Designing an antibody Fv against an asparagus Myb-like protein

The target is a Myb-like domain-containing protein from Asparagus officinalis, possibly just one domain of it. The site is mostly helical, with one face formed by residues in the mid-twenties to late thirties and another by residues in the seventies and early eighties.

Target sequence: MVGSENRKRSSNQCKKRWESLLSDYKKITIWEASNSASAYGPYSSLKPGRRRKLHLPYSFDQQVFCSLDVVIKAQEARIASSATDID

Starting Fv: VH: QVQLVQSGAEVRKPGASVKVSCKASGDLFIYALNSWVRQAPGQGLEWMGGIVTIFDITNYAQAFQGRVTITANESTSTAYMELSSLRSEDTAIYYCARISVASGSLAYWGAGTLVTVSS VL: DIQMTQSPSTLSASIGDRVTITCRASEGISNNLAWYQQKPGKAPKLLIYKASNLLSGAPSRFSGSGSGTDFTLTISSLQPDDFATYYCQQRYSAPWTFGGGTKLEIK

A model of the two together, with the target as the first chain:
Amino acid sequence: MVGSENRKRSSNQCKKRWESLLSDYKKITIWEASNSASAYGPYSSLKPGRRRKLHLPYSFDQQVFCSLDVVIKAQEARIASSATDID
Amino acid sequence: QVQLVQSGAEVRKPGASVKVSCKASGDLFIYALNSWVRQAPGQGLEWMGGIVTIFDITNYAQAFQGRVTITANESTSTAYMELSSLRSEDTAIYYCARISVASGSLAYWGAGTLVTVSS
Amino acid sequence: DIQMTQSPSTLSASIGDRVTITCRASEGISNNLAWYQQKPGKAPKLLIYKASNLLSGAPSRFSGSGSGTDFTLTISSLQPDDFATYYCQQRYSAPWTFGGGTKLEIK
Repeated sequence: MVGSENRKRSSNQCKKRWESLLSDYKKITIWEASNSASAYGPYSSLKPGRRRKLHLPYSFDQQVFCSLDVVIKAQEARIASSATDID
Repeated sequence: QVQLVQSGAEVRKPGASVKVSCKASGDLFIYALNSWVRQAPGQGLEWMGGIVTIFDITNYAQAFQGRVTITANESTSTAYMELSSLRSEDTAIYYCARISVASGSLAYWGAGTLVTVSS
Repeated sequence: DIQMTQSPSTLSASIGDRVTITCRASEGISNNLAWYQQKPGKAPKLLIYKASNLLSGAPSRFSGSGSGTDFTLTISSLQPDDFATYYCQQRYSAPWTFGGGTKLEIK
């Protein structure tokens, strides 16, 4: 199928990439917070083969991770503030 | 808003088993790491064990190894703790708790489930 | 297993006092320490994580410090709402053990 060179990505494709990125971020942060990281080392020290066996992302750009981490932790801080109203 | 809703109080005889549930509600980013913490009357907090559902990993404190089974159903957002061979010393409030991404610590707690073991 | 030793076990103090509670780990845990506050009949509440980070919404009079094996929780000016039991917990290595607790009582 021959199309225009100016074809743009759909909003659905961008949403799928964002959701995949968040899913991978979630797996890494759970790994770091679990005792699995204390046994096998932090995500950054794992070779790709071991990452796959542990169901972790093959790779994750560190600057993207740090940017997401700031946003997600700010969001969670607001949620945790609401949770303090549990009686 | 996050809530951890635990099953109701239980009374058991020595030698029996008890299974306590903990259902997470709300739109939580990560809640795969569940911990169970108990507190006997007038005593401190005791970490019993936990599960990391996405890695299918469980860990138990030595004091409970062989008597405690912690499981989770990710599709229902529910964790379970089963304690067997109950003794009167197991009378306690049993809390479920989960980590938050921001803190890496137990930021979300259930209200607790009283388990009473009496003859 | 990493043992967490809290001291004192009970502390009597007056409103306005500066209060310090200590927690010592049996081996190095870097900054992987949390502090919880618990009032009678209620679940614990996370107060401080990673030794020194105050949870959003917690009163600014609370602070944490320390690294390695020795950690402190400080209340700069004690308020009526602060009378509770405080627990440290290490998050370095499973089992994620708690300290024995410090009950803070009104003098």

Nothing here has been measured, so every structure and effect comes from a prediction model. Numbering runs sequentially along each chain, and antibody residues are marked VH or VL. Each variant is compared with the incumbent, the best design so far. Initially that is the starting Fv, which the model cannot place on the target with confidence.

The first variant combines VH S103F and G104E in CDR-H3, and is predicted to improve binding greatly. VH Phe103 lies against target Ala77 and Ala80, while VH Glu104 finds no consistent partner. Alanines leave a shallow, nonpolar patch on a helix that plausibly suits an aromatic ring, though the pair cannot show how much each change contributes. Both are carried forward.

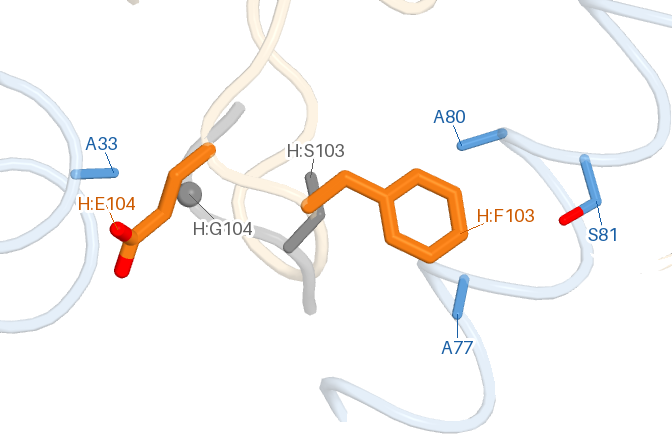
VH S103F and G104E near target Ala33, Ala77, Ala80 and Ser81, with old side chains gray, new ones orange and target residues blue. These views use one predicted model apiece and draw its polar contacts as dashes; the description keeps to bonds found in a majority of the models.

VH F55V with A102D brings a large predicted loss. In the incumbent, VH Phe55 of CDR-H2 rests on target Lys27, Ile30, Trp31 and Leu56, and VH Ala102 touches target Lys73 and Ala77 while its backbone hydrogen-bonds to Glu76. The variant has no reliable pose. Valine may be too short for the hydrophobic patch, and aspartate may be repelled by the target's glutamate.

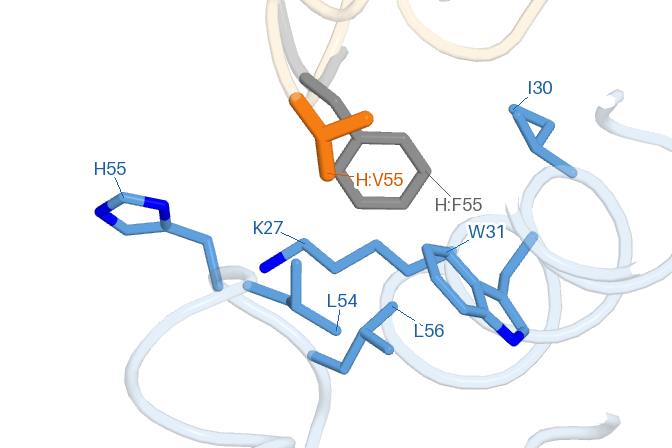
VH F55V with target Lys27, Ile30, Trp31 and Leu56.

Pairing VH I54V with Y108G is predicted to destabilize the complex severely. VH Ile54 had covered target Lys27 and Ile30. VH Tyr108 in CDR-H3 had lain across target Ile79, Ala80 and Ala83, with hydrogen bonds to Glu76 and the Ala80 backbone. Both changes remove nonpolar surface, and glycine also gives up the hydroxyl, which may be why the model no longer settles on a placement.

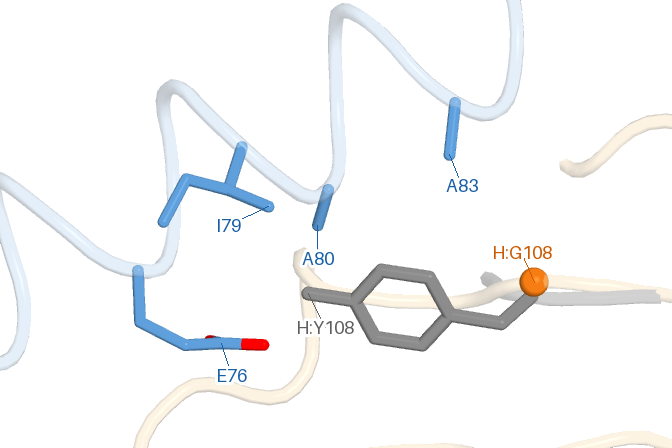
VH Y108G, laid onto the earlier pose, with target Glu76, Ile79, Ala80 and Ala83.

VL W96D, in CDR-L3, comes out ahead in the prediction. The tryptophan only leaned on target Asn35, whereas the aspartate hydrogen-bonds to it. A small acceptor seems a better match for that polar amide than a bulky ring. This variant becomes the incumbent.

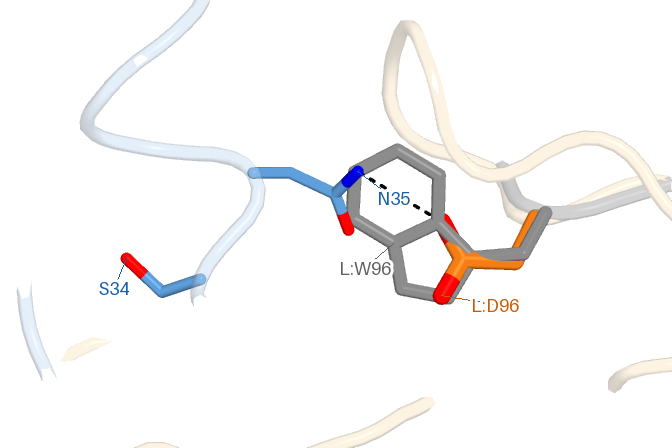
VL W96D beside target Ser34 and Asn35.

Together, VH L33I and S100R are predicted to impair binding badly. In CDR-H1, VH Ile33 keeps the leucine's contacts with target Ile30 and Ala33 but loses Ser34. In CDR-H3, VH Arg100 replaces serine's hydrogen bond to target Glu76 with a salt bridge and a bond to its backbone, and also reaches Ala80. However, VH Val101 loses both its packing and its backbone bond to that glutamate, and VH Ala102 leaves target Ala77. The long arginine may gain its salt bridge by displacing the loop.

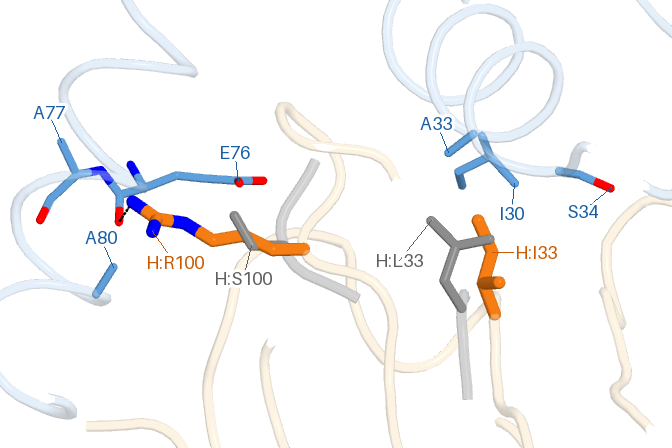
VH L33I and S100R with target Ile30, Ala33, Ser34, Glu76, Ala77 and Ala80.

VH V101G plus Y108Q falls far behind in the prediction. VH Val101 had bridged both faces, touching target Thr29, Ala33 and Glu76 and bonding to the last through its backbone. Glycine removes that side chain and probably loosens the loop, while glutamine cannot reproduce the flat ring of VH Tyr108. No dependable pose remains.

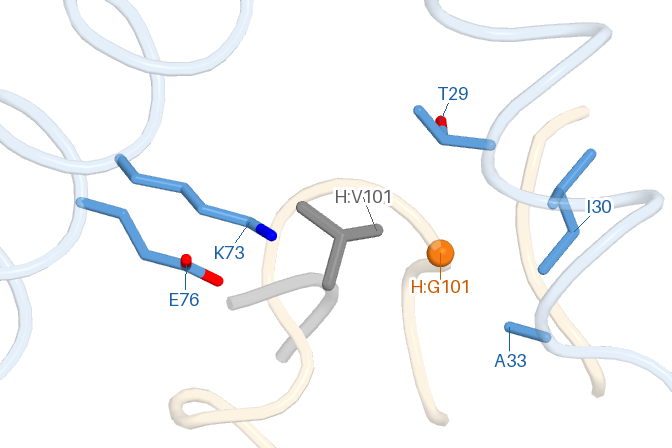
VH V101G among target Thr29, Ile30, Ala33, Lys73 and Glu76.

With VH I30N in CDR-H1, predicted binding is essentially unchanged. The isoleucine only grazed target Ile30, and the asparagine makes no lasting contact, although VH Leu28 now meets target Gln75. The position looks peripheral, and the incumbent stays.

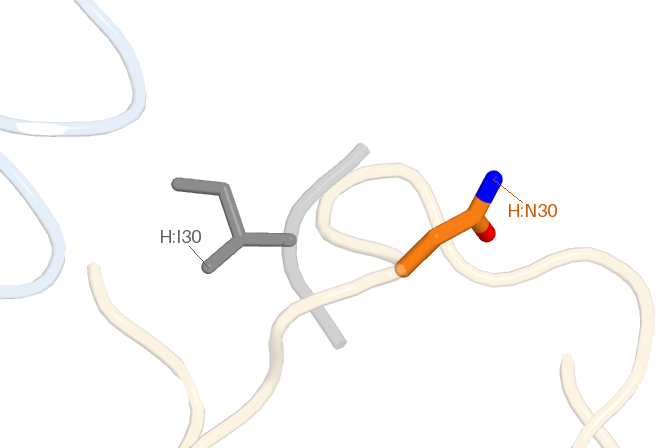
VH I30N, with the old binder laid onto the new pose and no target residue near enough to draw.

VH L28I, also in CDR-H1, makes no real difference to the prediction. Neither isomer holds a steady contact with the target here, so there is little to gain or lose. The change is not kept.

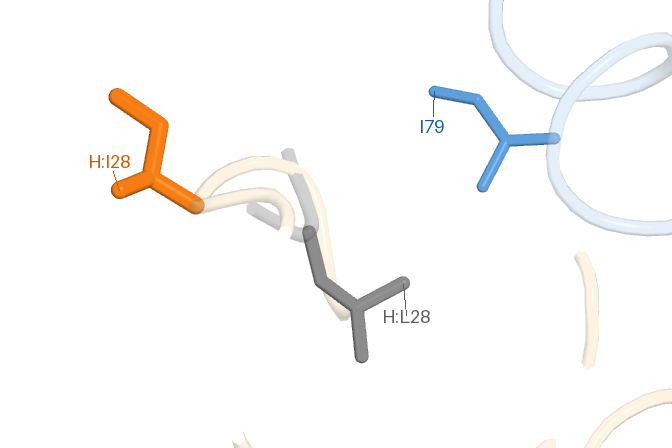
VH L28I with target Ile79.

A steep predicted loss follows from VH V52I with F103P. VH Val52 in CDR-H2 only brushed target Ile30 and Ser34, while VH Phe103 covered target Ala77 and Ala80. The variant cannot be placed confidently. Isoleucine might crowd its neighbors, and proline both removes the aromatic ring and constrains CDR-H3.

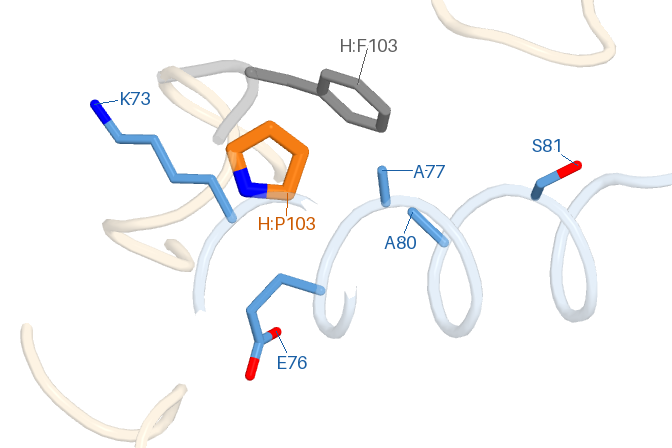
VH F103P with target Lys73, Glu76, Ala77, Ala80 and Ser81.

VH Y108V with VL D96S is predicted to destabilize the complex greatly. Valine cannot make the tyrosine's side-chain hydrogen bonds on the target's Glu76 helix, and serine may be too short to reach target Asn35 as the aspartate did. With no trustworthy pose, the cost cannot be assigned to either.

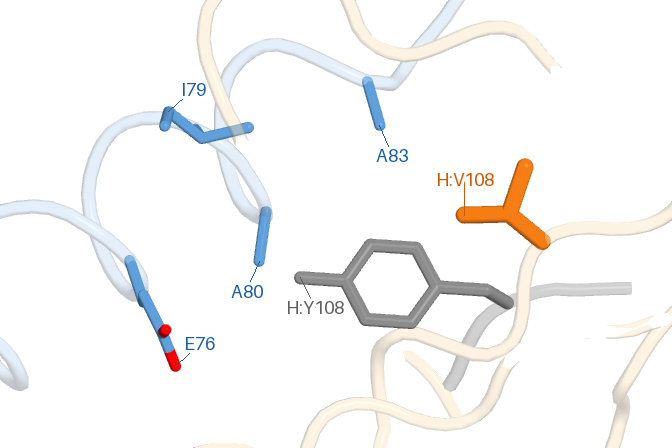
VH Y108V with target Glu76, Ile79, Ala80 and Ala83.

VH F103P alone is predicted to impair binding severely. The defined pose that put the ring on target Ala77 and Ala80 disappears. Proline is therefore enough to account for the earlier loss with VH V52I, whether through missing surface or a distorted backbone.

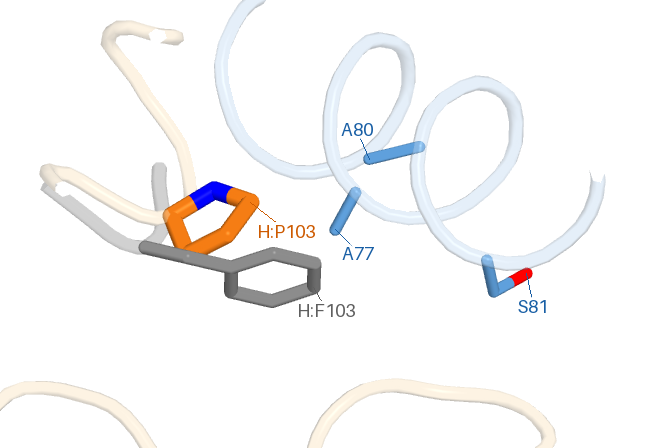
VH F103P beside target Ala77, Ala80 and Ser81.

Combining VH F103A and VL D96S gives a large predicted loss. Neither small residue keeps a steady contact, leaving behind the target's alanine patch and Asn35, and VH Phe55 slips off target Lys27. VL Lys45, Leu55 and Ser56 pick up contacts at target Ser81 and Thr84, which apparently do not compensate.

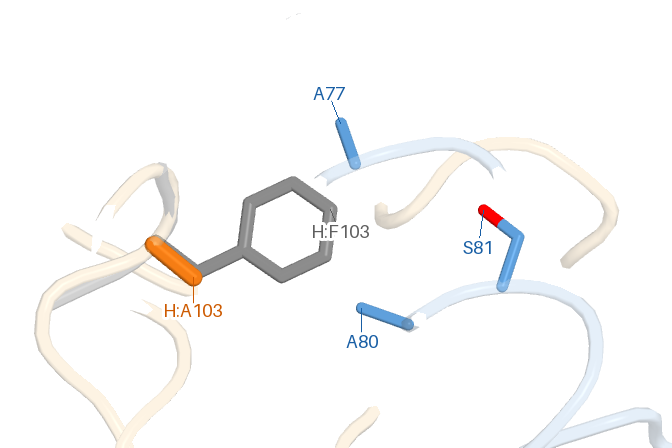
VH F103A beside target Ala77, Ala80 and Ser81.

VH F29Q with Y108S comes out far behind in the prediction. VH Phe29 in CDR-H1 had rested on target Lys26, and neither polar replacement engages the target consistently. VH Ser100 also loses target Glu76, VH Val2 loses Ile79, and VH Val101 trades Thr29 for Ile30. Removing both rings seems to let the interface shift.

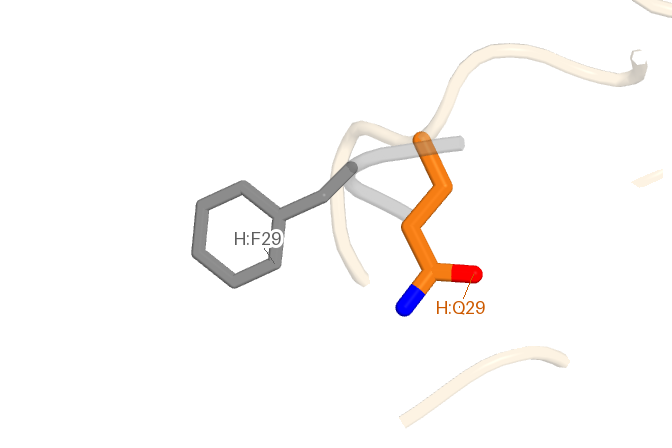
VH F29Q, with the old binder laid onto the new pose and no target residue near enough to draw.

VH L28I with VL Y92P yields a predicted gain. VH Ile28 now touches target Lys26. In CDR-L3, the tyrosine's backbone bond to target Ser38 gives way to one from VL Pro92 to Asn35, with the proline ring against Ser38. Since VH L28I alone was neutral, the proline probably matters, perhaps by stiffening the loop in a useful shape, though it may need its partner. Both changes join the incumbent.

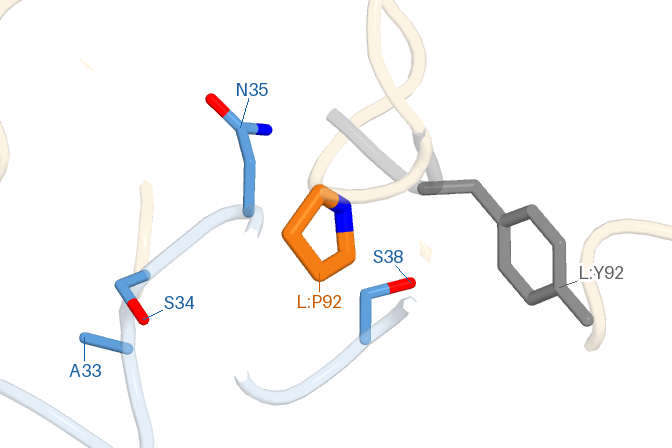
VL Y92P with target Ala33, Ser34, Asn35 and Ser38.

VH S100G with Y108V is predicted to impair binding heavily. Both side-chain hydrogen bonds to target Glu76 vanish, and of the tyrosine's contacts the valine keeps only target Ala83. VH Val101 lets go of target Thr29 and Glu76. New contacts from VH Ile30 and Asn59 seem a poor exchange for that network.

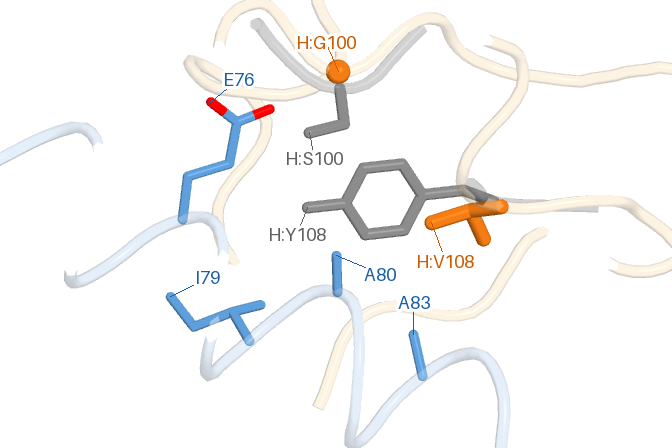
VH Y108V and S100G with target Glu76, Ile79, Ala80 and Ala83.

The best design overall carries VH L28I, S103F and G104E with VL Y92P and W96D. It has a confidently modelled interface and is predicted to bind far better than the start.

Final Fv: VH: QVQLVQSGAEVRKPGASVKVSCKASGDIFIYALNSWVRQAPGQGLEWMGGIVTIFDITNYAQAFQGRVTITANESTSTAYMELSSLRSEDTAIYYCARISVAFESLAYWGAGTLVTVSS VL: DIQMTQSPSTLSASIGDRVTITCRASEGISNNLAWYQQKPGKAPKLLIYKASNLLSGAPSRFSGSGSGTDFTLTISSLQPDDFATYYCQQRPSAPDTFGGGTKLEIK

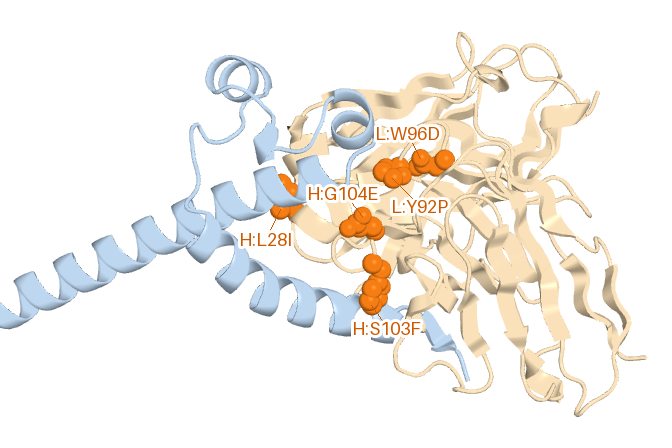
The final complex, with the target pale blue, the binder pale orange and the changed side chains as orange spheres.

The predictions favor a CDR-H3 fitted closely around target Glu76, with hydroxyls at VH Ser100 and Tyr108 and backbone bonds from VH Val101 and Ala102. They favor aromatic rings at VH 103 and 108 over target Ala77, Ile79, Ala80 and Ala83. On the other face, hydrophobic VH Phe29, Leu33, Ile54 and Phe55 surround target Ile30. Target Asn35 is best served by an acceptor such as VL Asp96 and the backbone of VL Pro92, while VH 28 and 30 tolerate the changes tried.

The predictions argue against proline at VH 103, shrinking the aromatic residues of VH, and putting glycine or charge at VH 100 to 102. Only the proline was shown to be harmful on its own, so the other warnings rest on paired changes.